The target was a DUF424 family protein from a Candidatus Bathyarchaeota archaeon. Its binding site spanned several strands, including the C-terminal one, with neighboring loops and short helical stretches.

Target sequence: MSEELVYVKVFRYGKDVLVAVCDADLLGKTLKDGDLEVYIDEKFFKGSLVTIEKALSILETATVANLFGDKIVNEAKKRGLIHANAIIRISGVSHAQFIEL

The starting design was a 92-residue minibinder: DRYRVKIILKTLEKRVEKIVERLANTKDPDERLELLRLLRYLLNNALQQVAAIVKDEEERERYYQEIEFMVLRVFRRYEDRLKAGGLYRIYI

Folding the sequences together gives this model.
């Protein structure tokens, strides 16, 4: 589990940290669910390829986070970063977002 | 053209602010959930519209960043009220 890799990209603006994370196999895919269509944008998500444990450590610094994928979302839930009721599924793929005030 | 994207972003910010203001003023957990679901729909729809219009990858990434940071900025306008209502981490 900790050996699985995910893409993480970090954007900084002043004190704010935006962290975009996706399971590695999702990069570049378009997820369709009814009228909702979500593109897992390579430029937005393809930063560093890291272990899930490293990604979770980086997510702890985020003031805004966007997560796609069953692997990273489930592990973020286990870490307490994401409540189970905040997870949605788009085309069978787990998705979660949070803002830290 | 990029005029359309500017309209999308400006419209989005106004709608996000109305939702976040209401979120900051309500104590009803069902209303909070409904507002957050609406917010999620609006954000995903705006990102989808940007992706349909902007094909240049670097330009598209900048709009995605602009959208994400705009949402955070709007939430911070209501930070005191949100925190008073117990909302320190908001799941969208």
């Amino acid at each position: 589990m900790s050996e699985e890799l995910v893409y993480v990209k970090v954007f900084r603006y002043g004190k704010d940290v935006l962290v975009a994370v996706c399971d590695a196999d999702l990069l570049g895919k378009t997820l369709k669910d009814g009228d909702l269509e979500v593109y897992i944008d390579e430029k937005f998500f393809k930063g560093s390829l890291v272990t899930i444990e490293k990604a979770l450590s980086i997510l702890e610094t985020a003031t805004v986070a966007n997560l796609f994928g069953d692997k990273i979302v489930n592990e973020a839930k286990k870490r307490g970063l994401i409540h189970a009721n905040a997870i949605i599924r788009i085309s069978g793929v787990s998705h979660a977002q949070f803002i830290e005030l | 053209d990029r005029y359309r994207v500017k309209i999308i972003l400006k419209t989005l910010e106004k709608r996000v602010e109305k939702i976040v203001e209401r979120l900051a003023n309500t104590k009803d957990p069902d209303e909070r959930l409904e507002l957050l679901r609406l917010l999620r729909y609006l954000l995903n729809n705006a990102l989808q519209q940007v992706a349909a219009i902007v094909k240049d990858e670097e330009e598209r990434e900048r709009y995605y960043q602009e959208i994400e940071f705009m949402v955070l900025r709007v939430f911070r306008r209501y930070e005191d009220r949100l925190k008073a209502g117990g909302l320190y981490r908001i799941y969208i």

Binder helices 2 and 3 lay against the site, while binder residues 88 to 92 paired with the target's last strand through backbone hydrogen bonds. All structures and binding effects here are model predictions, and experiments might show otherwise. Each candidate was compared with the working design, the best up to that point.

## Candidate 1: the terminal strand

R89L with Y91L was predicted to weaken binding. Both original side chains had hydrogen-bonded to the backbone of target L81, which leucine cannot do. Position 89 also lost its salt bridge to target E100, and position 91 its packing against target F98. Either substitution could have been responsible.

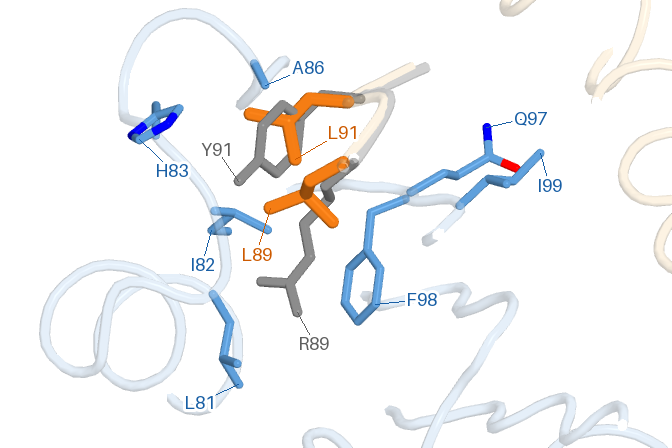
R89L and Y91L near target L81, H83 and F98, with old side chains gray, new ones orange and target residues blue. Throughout, dashed lines are the polar contacts of just the one model drawn; the text counts only contacts that most of the models share.

## Candidate 2: two helix 3 glutamates

E61S with E68H came out ahead in the prediction and became the working design. Serine gave up a salt bridge to target K9 and packing on F11 and F44, but hydrogen-bonded to the backbone of target K43. Histidine kept the glutamate's contacts with target N66 and L18 and added F44 and V64. A ring that can hydrogen-bond plausibly suits this largely nonpolar patch better than a carboxylate, though neither substitution was tried alone.

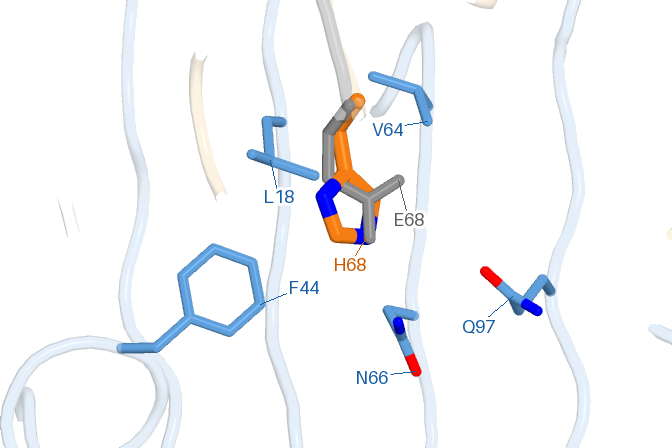
E68H beside target L18, F44, V64 and N66.

## Candidate 3: positions 40 and 91

R40M with Y91F left predicted binding about the same. Methionine rested on target I88 as arginine had. Phenylalanine kept the tyrosine's packing on target I82, H83, A86 and F98 without the hydrogen bond to L81, suggesting that the hydroxyl was dispensable.

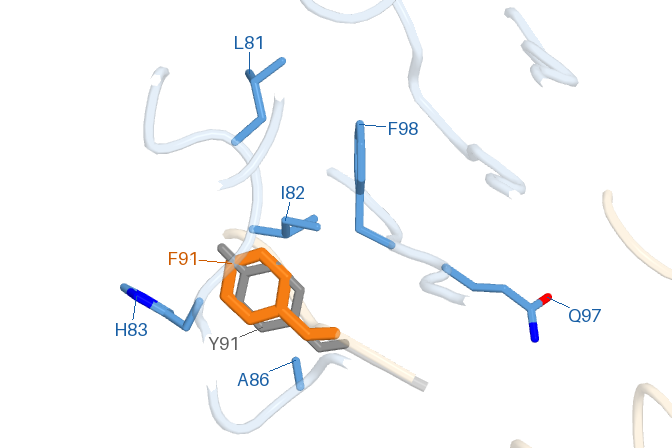
Y91F among target L81, I82, H83, A86 and F98.

## Candidate 4: positions 79 and 91

The calculation disfavored E79K with Y91W. Lysine only grazed target L101, where glutamate had packed. Tryptophan still bonded to the backbone of target L81 but lost F98. The larger ring may have fitted poorly, although the charge reversal could also have mattered.

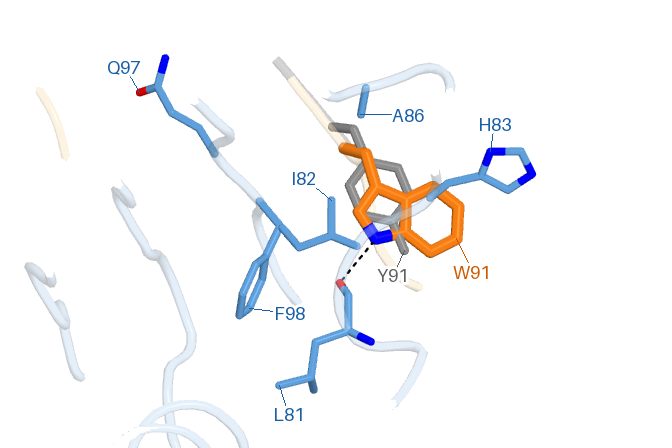
Y91W near target L81, H83 and F98.

## Candidate 5: positions 48 and 83

Q48V with K83L was a poorer predicted binder. Glutamine had packed on target L36 and E37 and hydrogen-bonded to the E37 backbone; the short, nonpolar valine kept only L36. Position 83 met target L101 either way, so losing the glutamine seemed the likelier cause.

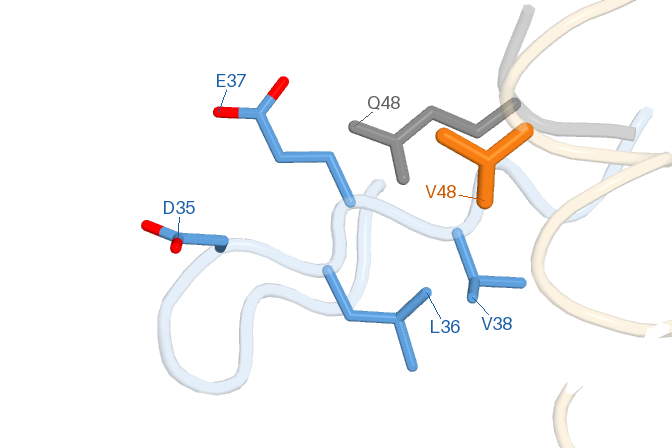
Q48V beside target L36 and E37.

## Candidate 6: positions 57 and 69

E57D with F69M made little difference to the prediction. Aspartate stayed against target K43 and no longer lay close to the like-charged E42. Methionine retained target Y13 and D16 but lost F11, L18 and V64. Eased repulsion and a new hydrogen bond from binder Q65 to target Y13 may have offset the lost packing.

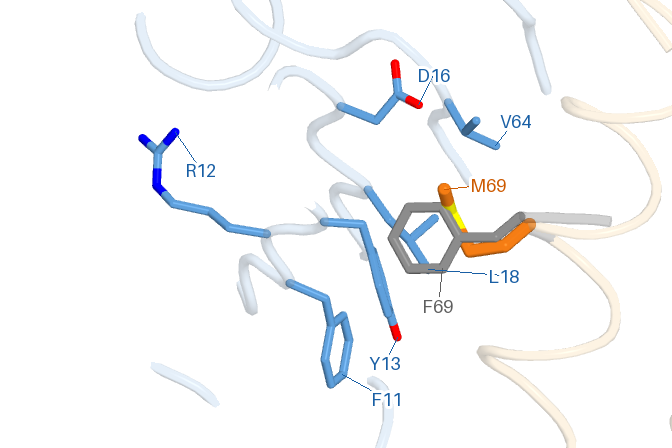
F69M near target F11, Y13, D16, L18 and V64.

## Candidate 7: positions 59 and 73

With E59L and R73M, predicted binding was essentially unchanged. Neither original residue had held a steady contact with the target, and of the replacements only methionine brushed it, at D16.

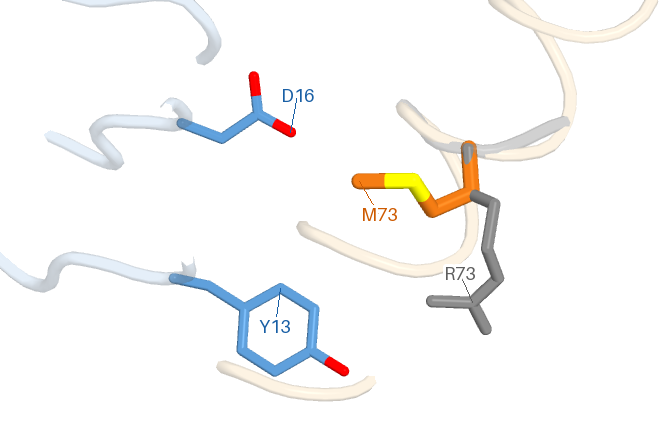
R73M near target Y13 and D16.

## Candidate 8: two arginines

R40L with R76W came out behind in the prediction. Leucine preserved the contact with target I88. Tryptophan packed on target L101 and removed a positive charge near K15, but sacrificed the salt bridge to D16. Since position 40 had tolerated methionine, that lost charge pair was the more probable explanation.

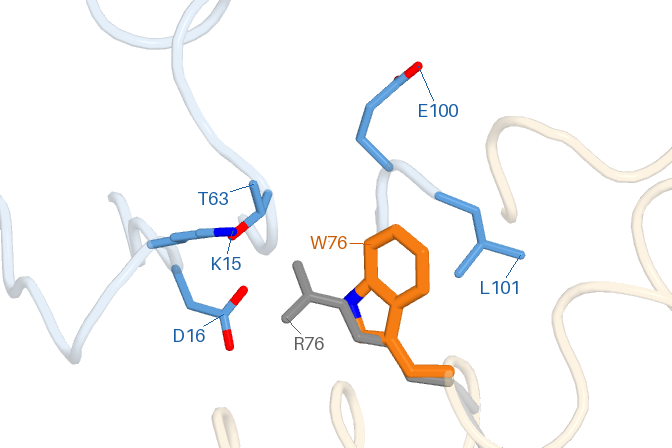
R76W near target K15, D16 and L101.

## Candidate 9: positions 75 and 90

F75L with I90Q was disfavored by the calculation. Leucine still reached target I99. Glutamine maintained the backbone pairing with I99 but lost the isoleucine's packing on target L101. A smaller side chain and a polar one probably covered these hydrophobic residues less well.

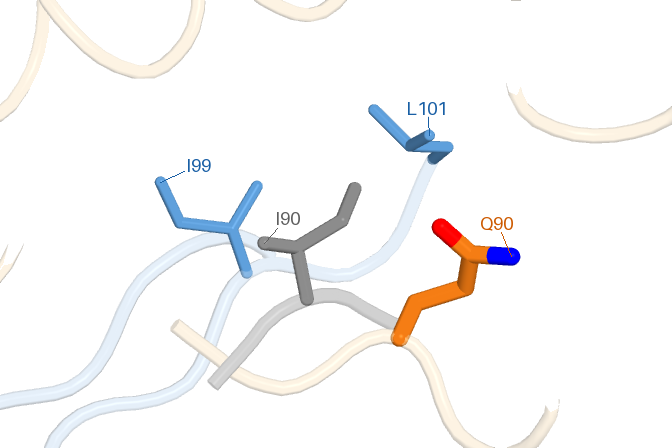
I90Q beside target I99 and L101.

## Candidate 10: positions 44 and 72

N44L with L72K was predicted to strengthen binding, and both substitutions entered the working design. Position 44 stayed on target L36, now with a nonpolar side chain to match. At 72, leucine had simply rested against target D16, whereas lysine formed a salt bridge with it and also packed on V64 and I99. Lysine's hydrocarbon stem and charged tip appear well suited to that mixed surface, though the gain belonged to the pair.

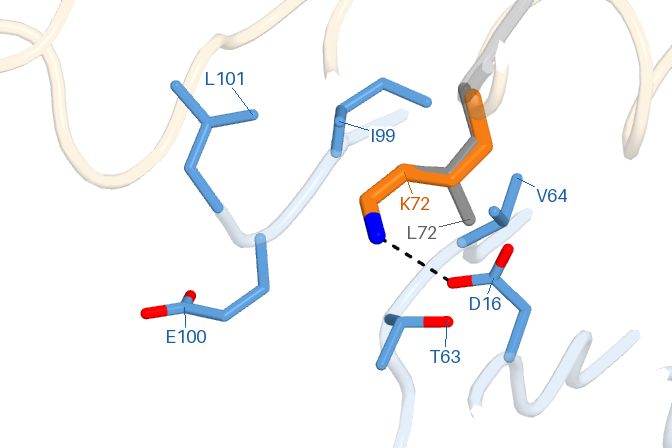
L72K among target D16, V64 and I99.

## Candidate 11: positions 43 and 81

The calculation saw little change with L43M and R81L. Position 43 only skimmed target Q97 before and after, and binder position 81 had no lasting contact. Binder Y91 lost its contacts with target L81 and F98 at no evident cost, so those losses alone may not explain the earlier results at 91.

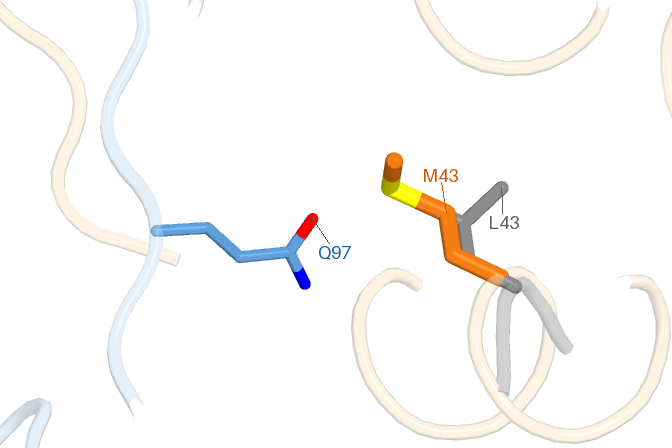
L43M near target Q97.

## Candidate 12: positions 40 and 90

R40A with I90M came out level in the prediction. Alanine made only glancing contact with target I88, though binder Y41 now packed there. Methionine kept both the backbone pairing with target I99 and the packing on L101, consistent with a preference for nonpolar side chains at 90.

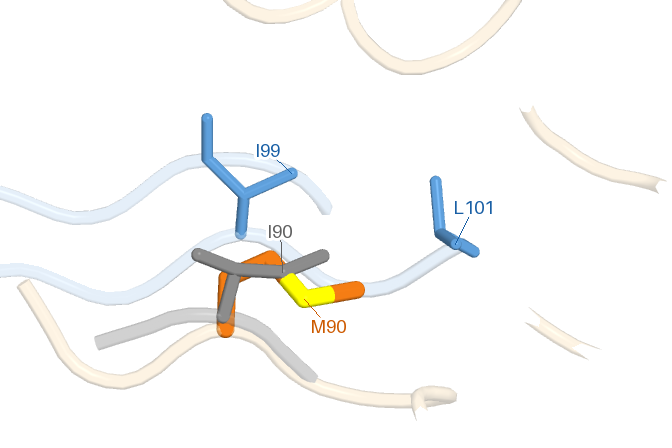
I90M beside target I99 and L101.

## Candidate 13: positions 27 and 64

K27R with Y64L was neither favored nor disfavored by the calculation. Position 27, in a binder loop, made no steady target contact. Leucine packed on target D41 and F44 as tyrosine had, so an aromatic ring seemed unnecessary there.

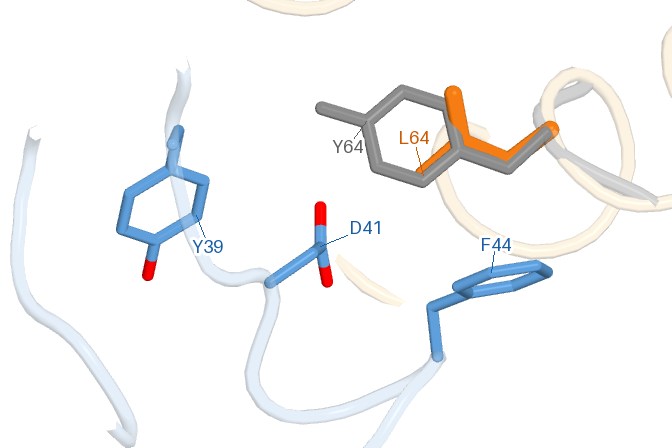
Y64L against target D41 and F44.

## Candidate 14: positions 36 and 57

Predicted binding held steady with L36N and E57P. Binder position 36 had no regular partner on the target. Proline kept the contact with target K43 and removed the negative charge near E42, with no apparent benefit.

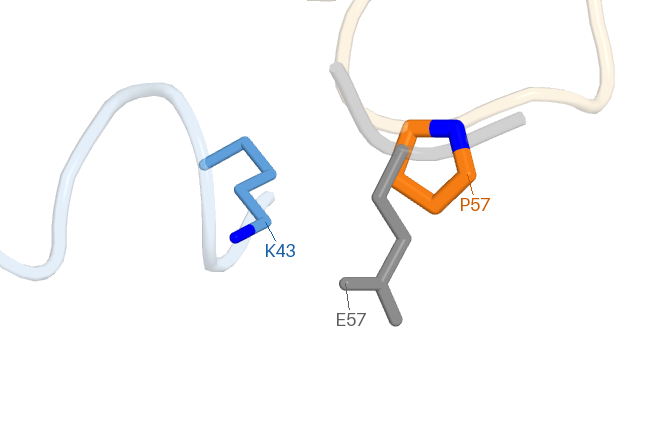
E57P beside target K43.

## Candidate 15: adjacent glutamates

E57P with E58D was a comparable predicted binder. Proline again lay against target K43, and the shorter aspartate preserved the salt bridge to that lysine, so either acid appeared to serve at 58.

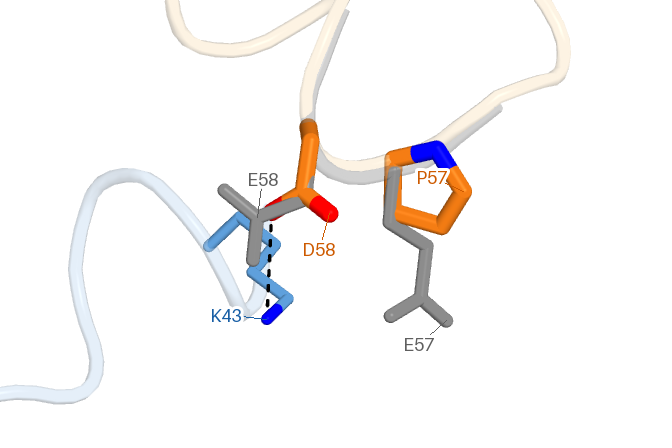
E57P and E58D beside target K43.

## Candidate 16: arginine to lysine

R40K with R81K did not appreciably shift predicted binding. K40 packed on target I88 and added a hydrogen bond to the A86 backbone, while position 81 still made no stable contact. Binder R89 and Y91 lost their bonds to target L81, perhaps cancelling any gain.

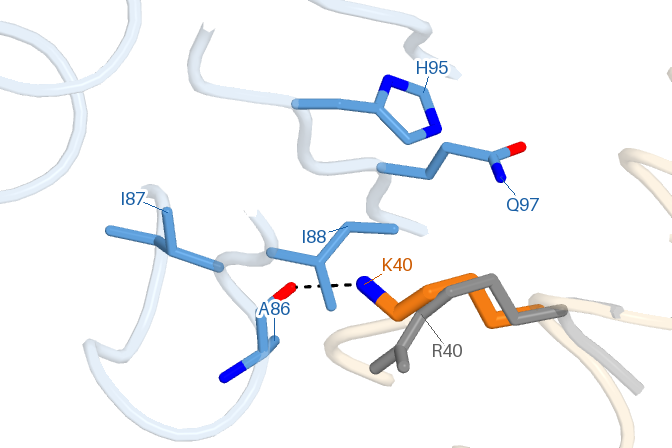
R40K near target A86 and I88.

## The final design

Candidate 10 was the best overall, carrying E61S, E68H, N44L and L72K. It was a far better predicted binder than the start, with a confidently modelled interface.

Final sequence: DRYRVKIILKTLEKRVEKIVERLANTKDPDERLELLRLLRYLLLNALQQVAAIVKDEEERSRYYQEIHFMVKRVFRRYEDRLKAGGLYRIYI

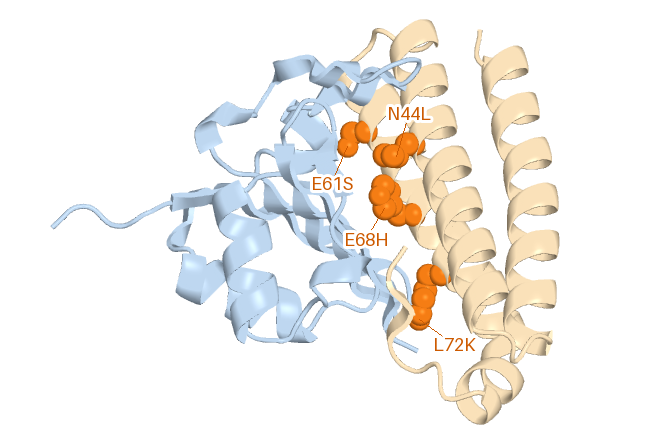
The final complex, with the target pale blue, the binder pale orange and side chains that differ from the start as orange spheres.

## What the target wants

The predictions favored an interface carried by helix 3 and the terminal strand, although paired substitutions leave each position's role an inference. On helix 3, they favored a small hydrogen-bonding residue at 61 beside target K43, histidine at 68 reaching target N66 and its nonpolar neighbors, and positive charges at 72 and 76 for target D16. On helix 2, they favored leucine at 44 against target L36 and glutamine at 48 for the E37 backbone.

Along the target's last strand, the preferred designs kept the backbone pairing, F75 against target I99, R89 opposite target E100, a nonpolar residue at 90, and tyrosine or phenylalanine at 91. Positions 40, 57, 64 and 69 tolerated some variation, and changes outside the interface brought no predicted gain. The changes to avoid, each part of a disfavored pair, were chiefly removing the charge at 76 or 89, putting valine at 48 or a polar residue at 90, and placing leucine or tryptophan at 91.